Target, Fido domain-containing protein: MTVYVELPHAVGVLEALGLHVRDIGLLSSALARPSSSMFGTEAYPELEVKAAALLSSLSQNHPLFDGNKRFSWVITLTFLELNGVVIDMDVETAFALVLRAAQNQASLTEIAEAFGAHIR

Starting antibody Fv, with heavy (HC) and light (LC) chains each numbered sequentially: VH: QVQLQQSGPRLVRPSQTLSLTCAISGDSINNRRVSWSWIRQSPSRGLEWLGRTYSYLLWVDDYAVSVKSRITVNPDTSRNQFTLQLNSVTPEDTALYYCARRPRSRRGPRGALDYWGQGTLVTVSS VL: QSALTQPASVSGSPGQSITISCTGTSSDVGYRNLLSWYQQHPDKAPKVLLYEVSKRPSGVSSRFSGSKSGNTASLTISGLQAEDQADYHCSSLGVLFRVVFGGGTKLTVL

Folding the sequences together gives this model.
Amino acid sequence: MTVYVELPHAVGVLEALGLHVRDIGLLSSALARPSSSMFGTEAYPELEVKAAALLSSLSQNHPLFDGNKRFSWVITLTFLELNGVVIDMDVETAFALVLRAAQNQASLTEIAEAFGAHIR
Amino acid sequence: QVQLQQSGPRLVRPSQTLSLTCAISGDSINNRRVSWSWIRQSPSRGLEWLGRTYSYLLWVDDYAVSVKSRITVNPDTSRNQFTLQLNSVTPEDTALYYCARRPRSRRGPRGALDYWGQGTLVTVSS
Amino acid sequence: QSALTQPASVSGSPGQSITISCTGTSSDVGYRNLLSWYQQHPDKAPKVLLYEVSKRPSGVSSRFSGSKSGNTASLTISGLQAEDQADYHCSSLGVLFRVVFGGGTKLTVL
Repeated sequence: MTVYVELPHAVGVLEALGLHVRDIGLLSSALARPSSSMFGTEAYPELEVKAAALLSSLSQNHPLFDGNKRFSWVITLTFLELNGVVIDMDVETAFALVLRAAQNQASLTEIAEAFGAHIR
Repeated sequence: QVQLQQSGPRLVRPSQTLSLTCAISGDSINNRRVSWSWIRQSPSRGLEWLGRTYSYLLWVDDYAVSVKSRITVNPDTSRNQFTLQLNSVTPEDTALYYCARRPRSRRGPRGALDYWGQGTLVTVSS
Repeated sequence: QSALTQPASVSGSPGQSITISCTGTSSDVGYRNLLSWYQQHPDKAPKVLLYEVSKRPSGVSSRFSGSKSGNTASLTISGLQAEDQADYHCSSLGVLFRVVFGGGTKLTVL
């Protein structure tokens, strides 16, 4: 059963990182994206695709005044570790991935495949 | 088979830096599926997690709020060990110090500190 | 981050069952199932008894069992034995996987 990052946990991460919410509704919406379903069917059935949806939504929704990309990455890694998955991705690859996700220039499939290729 | 062997001084004067070393055998400091922590224990505060390192640049080492301004935990990949530095110590830092390993992935006892060092009683004498 | 709440002491007789509680918050114990129990004998480092609420590492007796409901976890020791006399600690992972310990429970076997 997938473990999701809930709003109270995400707020705790913000506090730990010294970041501030601009729009709590956008934050809540982004955090809910990976668990989305229609007629009892999950929109994102694979863990890596759930992570991709999380990264994409957080980086594009801009819920914070500052640090949206950093936060989106940290929350996505947190989500993966909560589900027992650790990835090992070099700084340059990770930075480029987050930037492309934020600019809506990487599909969820591309992001999920990048996560899958770096699982430890 | 994993063993954590601690070393360092047992007596430190107030205002100085407490430095301890944890040597790892049977595992690697670079093991991405674990993190490496320092913990201390005193009669008044019990077990207290101090901080951790992952030996991984994309994830942030983190520390307990109570010591965050004074603490550093550093990996030493060449010696397969990690260190604790706690600056500006006071008698309240007198405690039994442990290093420990925490599995992160579902391949091990996730979330638990599964291997501990032998402990080092550090006295901060004023 | 507040420590988890455990009773300071518990006692029982050989052969009995005892339960030790560990109460936290919705941000740690109540949030996820990353909760562990440790046994600590005098002058020894803590040893993992349970992880992920109820899972036993290899070599840990089935007399040790765990459960969780809401913000409270429980360690149960059945068939109490003299060698069970020790300190027992719980821990949970909080925000960014920071470790939060309980205050510890001294078990006396009468």

All structures and binding effects here are computed, and none has been tested by experiment.

## Variant 1: HC Arg110→Phe

This CDR-H3 edit is predicted to impair binding severely. HC Arg110 hydrogen-bonds to the backbone of target Glu81 and rests against target Gly84. With phenylalanine, the antibody cannot be placed reliably. The ring has no hydrogen-bond donor, which may explain the loss. The starting design remains the parent sequence.

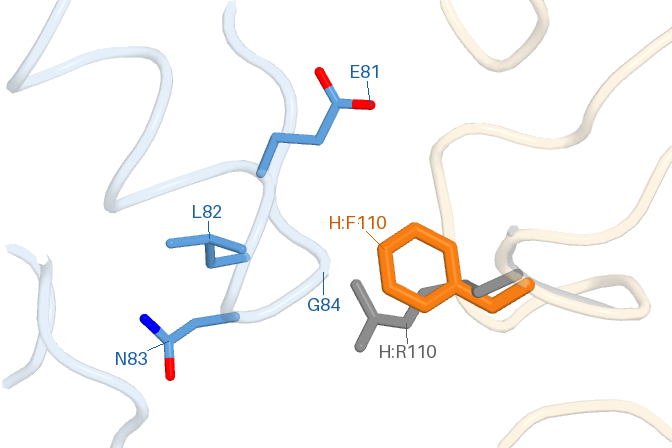
HC Arg110→Phe overlaid on the earlier pose near target Glu81 and Gly84, with the old side chain gray, the new one orange and target residues blue. In every panel, a dashed line is a polar contact in that particular model; the discussion ignores those that don't recur across predictions.

## Variant 2: HC Trp59→Leu

With leucine at this CDR-H2 position, the design is predicted to bind better. Tryptophan lies against target Val74, whereas leucine meets Leu77 on the same helix, and HC Val60 gains contact with target Leu17. Removing the bulky indole may let the loop settle against this hydrophobic surface. The edit joins the parent sequence.

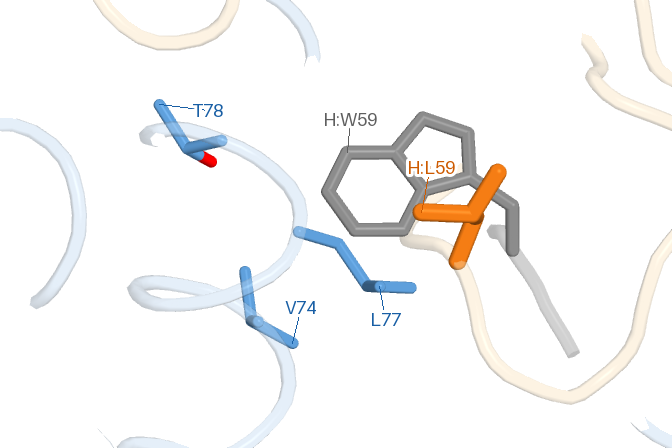
HC Trp59→Leu beside target Val74, Leu77 and Thr78.

## Variant 3: LC Leu34→Arg

This CDR-L1 variant is expected to be a much weaker binder and is dropped. Leucine only grazes target Leu82, while arginine presses against it. The closer contact probably carries a cost, since a charged group loses some hydration beside a nonpolar side chain.

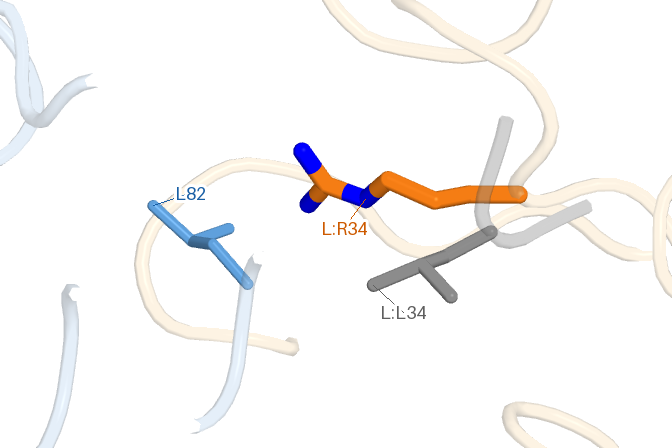
LC Leu34→Arg next to target Leu82.

## Variant 4: HC Arg33→Gly

Predicted binding is about the same after this CDR-H1 edit. HC Arg33 lies against target Arg120, bringing like charges together. Glycine only brushes target Val86 and Arg120, while HC Asn31 gains a hydrogen bond to the latter. That bond and the relief of repulsion may offset the lost packing. The parent sequence stands.

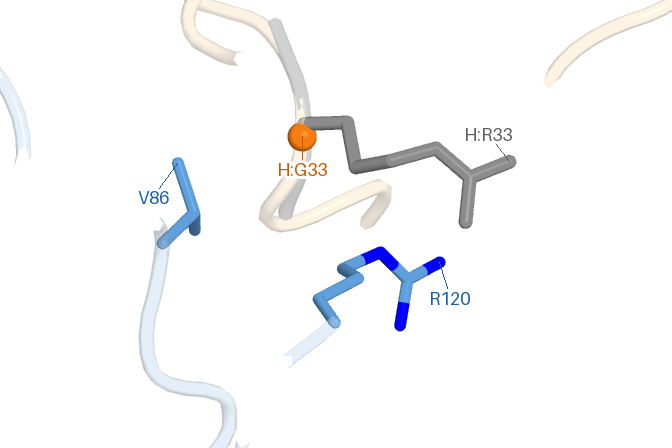
HC Arg33→Gly with target Val86 and Arg120.

## Variant 5: LC Leu96→His

Histidine at this CDR-L3 position is computed to be highly unfavorable. Leucine sits against Val13 on a target helix, and the variant has no dependable bound arrangement. A flat, polar imidazole is likely a poor match for this aliphatic patch. Leucine stays.

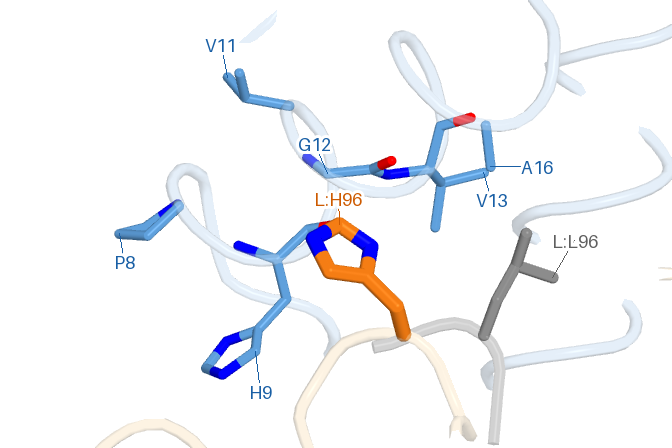
LC Leu96→His overlaid on the earlier pose, near target Gly12, Val13 and Ala16.

## Variant 6: LC Tyr31→Thr

This CDR-L1 edit is expected to leave affinity essentially unchanged. Tyrosine contacts target His9, whereas the shorter threonine finds no consistent partner. The ring contact appears dispensable in this background, though the parent sequence keeps tyrosine.

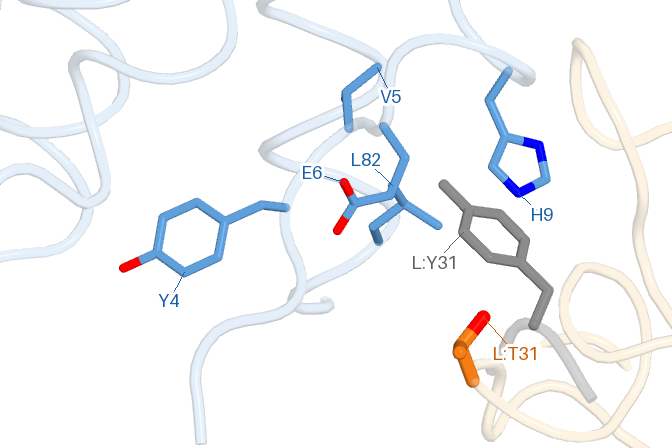
LC Tyr31→Thr near target Tyr4, Glu6, His9 and Leu82.

## Variant 7: HC Arg32→Ser

The design with serine here in CDR-H1 is predicted to bind about as well as the parent sequence. Both side chains touch target Asp88, but only arginine forms a salt bridge with it. The charge pair seems to add little, perhaps because water competes for both partners. The edit is not retained.

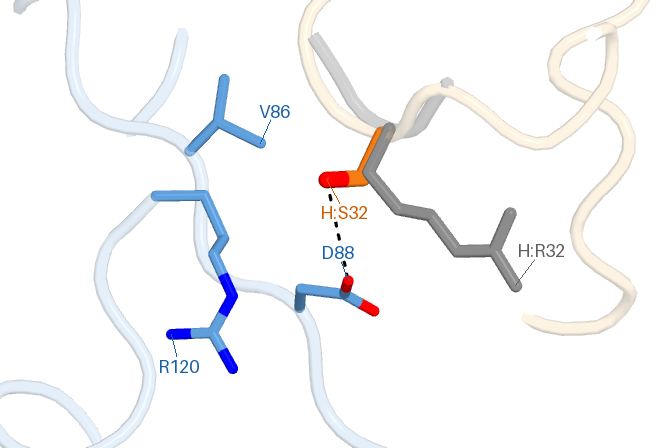
HC Arg32→Ser with target Val86, Asp88 and Arg120.

## Variant 8: HC Leu59→Phe

Returning an aromatic ring to this CDR-H2 position is computed to be neutral. Leucine touches target Leu77, while phenylalanine makes no lasting contact. HC Tyr56 loses its hydrogen bond to the target Met89 backbone, and HC Leu58 and Val60 part from target Val91 and Val74, respectively. LC Tyr31 gains contact with target Leu82.

These shifts do not readily explain the tie. It does hint that variant 2 owes more to removing tryptophan than to leucine's own contact. Leucine is carried forward.

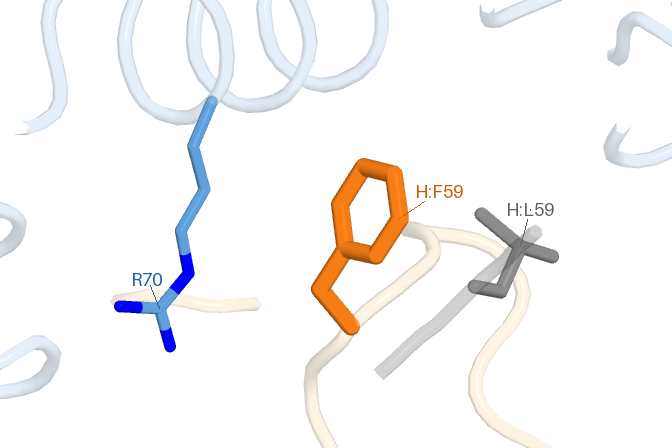
HC Leu59→Phe near target Arg70, with the old binder overlaid on the new pose.

## Variant 9: HC Arg107→Gln

Little change in affinity is expected from this CDR-H3 edit. Arginine only skims target Arg120, and glutamine has no persistent contact, suggesting a peripheral position. The parent sequence is unchanged.

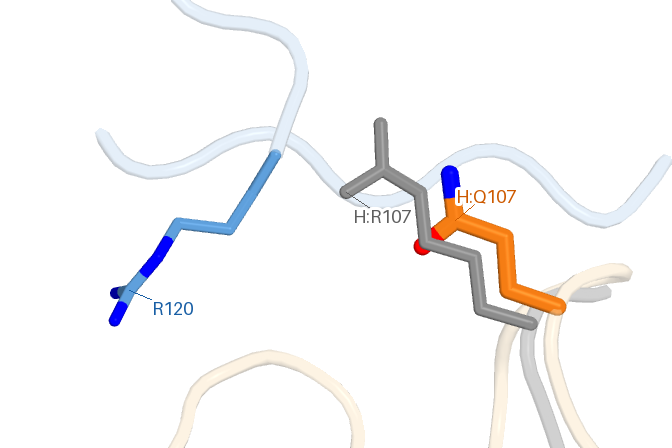
HC Arg107→Gln near target Arg120.

## Variant 10: HC Arg106→Thr

Threonine at the neighboring CDR-H3 position is predicted to neither improve nor impair binding. Arginine hydrogen-bonds to the target Asn83 backbone and lies against target Gly84, with which it also shares a main-chain hydrogen bond. Threonine keeps only a faint contact with that glycine. The contacts do not explain why these losses are tolerated. Arginine remains.

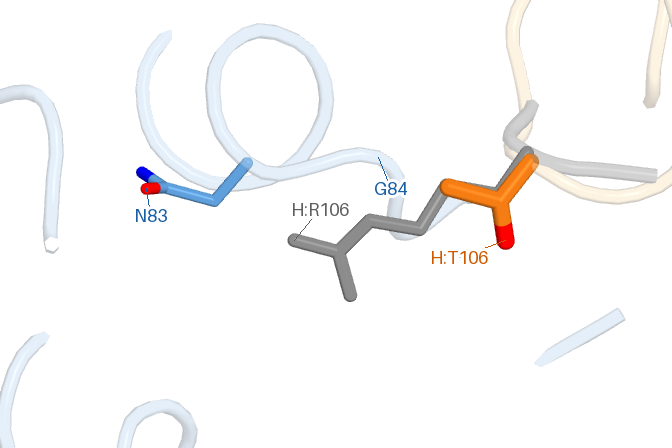
HC Arg106→Thr beside target Asn83 and Gly84.

## Variant 11: LC Asn33→His

This CDR-L1 edit is expected to enhance affinity. Asparagine has no stable hold on the target. Histidine nestles against target Val3 and Leu82 and hydrogen-bonds to the Leu82 backbone, while LC Tyr31 also gains contact with that leucine. The imidazole plausibly suits this spot because it offers both a face for packing and nitrogens for hydrogen bonding. This variant becomes the parent sequence.

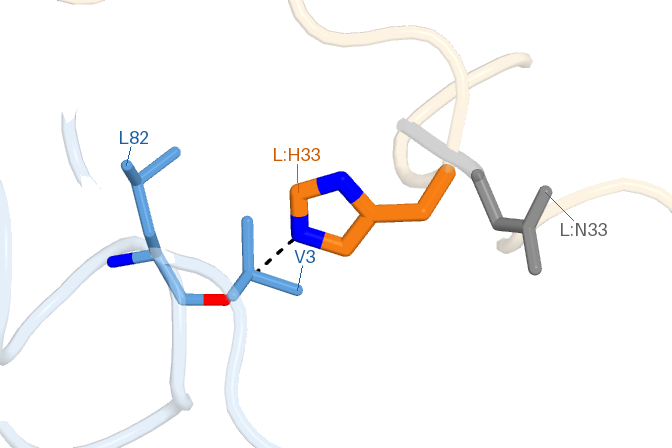
LC Asn33→His with target Val3 and Leu82.

## Variant 12: HC Arg33→Leu

With leucine in this CDR-H1 position, the design is expected to be a comparable binder. Leucine keeps arginine's contact with target Arg120 and adds target Val86, but HC Arg106 loses its main-chain hydrogen bond with target Gly84. Together with the glycine result, this suggests a position tolerant of size and charge. The edit is set aside.

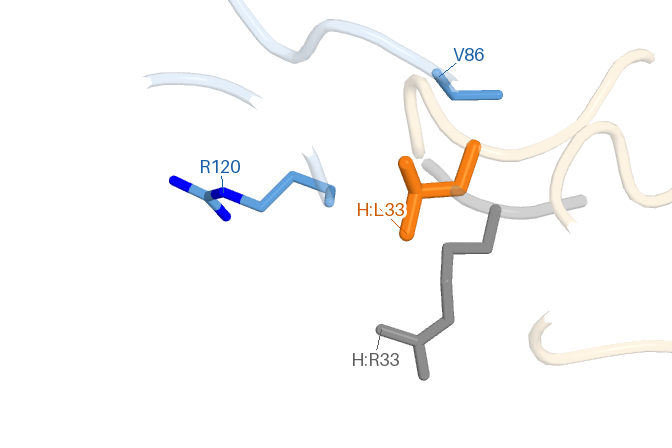
HC Arg33→Leu beside target Val86 and Arg120.

## Variant 13: HC Arg110→Pro

This CDR-H3 variant is predicted to bind worse. In the current parent sequence, arginine hydrogen-bonds to the backbone of target Leu82 and still rests on target Gly84. Proline makes no sustained contact. Like phenylalanine, it cannot donate a hydrogen bond, which supports a role for a long donor here. Arginine is kept.

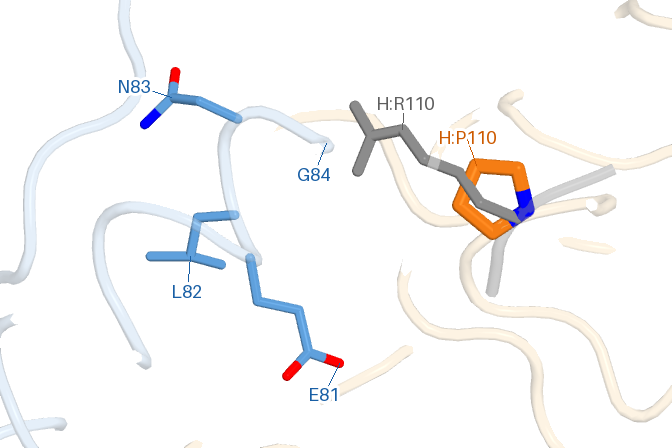
HC Arg110→Pro near target Glu81, Leu82, Asn83 and Gly84.

## Variant 14: HC Arg104→Leu

Leucine at this CDR-H3 position is expected to reduce affinity. It preserves arginine's packing against target Glu81 and Val86 but loses the salt bridge to Glu81. The charge therefore seems to matter here, unlike at HC Arg32. The parent sequence stands.

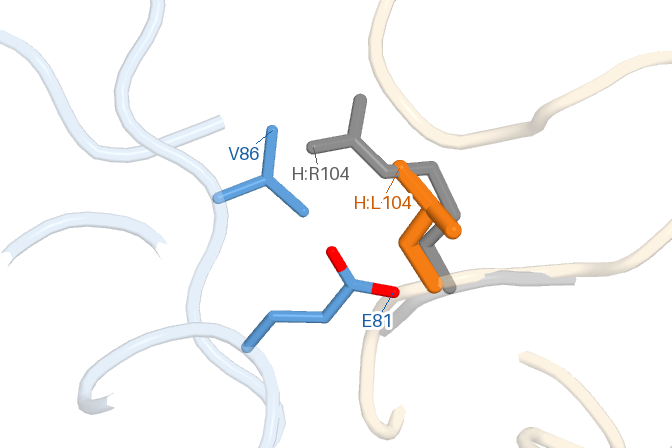
HC Arg104→Leu with target Glu81 and Val86.

## Variant 15: LC Leu96→Gly

Removing this CDR-L3 side chain is predicted to impair binding greatly. Leucine now covers target Val13 and Ala16, and with glycine no trustworthy placement emerges. As with histidine, the likely cause is the loss of a hydrophobic anchor, and glycine may also loosen the loop. The edit is discarded.

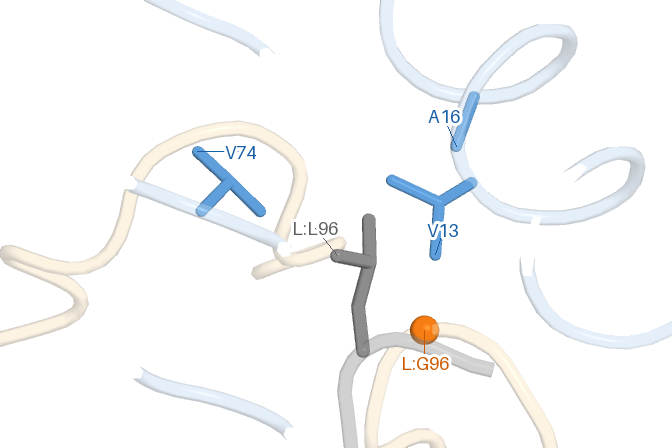
LC Leu96→Gly overlaid on the earlier pose, near target Val13, Ala16 and Val74.

## What the predictions favor

The best design carries HC Trp59→Leu and LC Asn33→His and is predicted to bind far better than the starting antibody, with a confidently modeled interface.

Final sequence: VH: QVQLQQSGPRLVRPSQTLSLTCAISGDSINNRRVSWSWIRQSPSRGLEWLGRTYSYLLLVDDYAVSVKSRITVNPDTSRNQFTLQLNSVTPEDTALYYCARRPRSRRGPRGALDYWGQGTLVTVSS VL: QSALTQPASVSGSPGQSITISCTGTSSDVGYRHLLSWYQQHPDKAPKVLLYEVSKRPSGVSSRFSGSKSGNTASLTISGLQAEDQADYHCSSLGVLFRVVFGGGTKLTVL

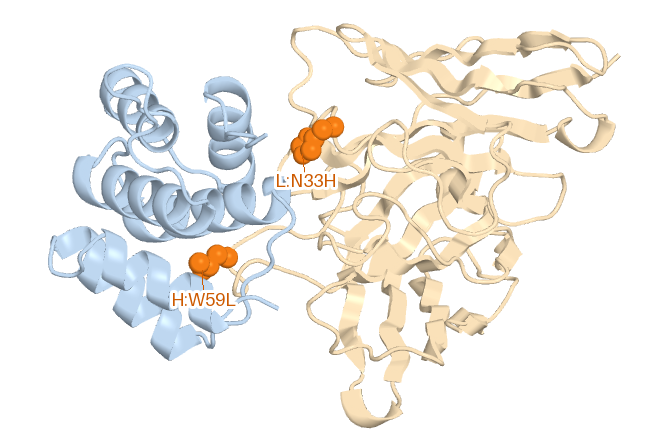
The whole final complex, with the target pale blue, the binder pale orange and side chains that differ from the start as orange spheres.

The predictions favor an aliphatic anchor at LC Leu96, against target Val13 and Ala16. Around target Glu81 to Gly84, they favor a positive charge at HC Arg104, a long hydrogen-bond donor at HC Arg110, and a ring that both packs and hydrogen-bonds at LC His33. HC Arg102 and LC Phe97 also contact this stretch, though no variant tests them. In CDR-H2, which faces a hydrophobic surface including target Leu17, Val74 and Leu77, HC position 59 does better with leucine than tryptophan, and phenylalanine roughly matches leucine.

HC positions 32, 33, 106 and 107 and LC position 31 tolerate the individual edits tried, with no clear predicted gain. The predictions argue against histidine or glycine at LC 96, arginine at LC 34 beside target Leu82, and nonpolar replacements for HC Arg104 or Arg110.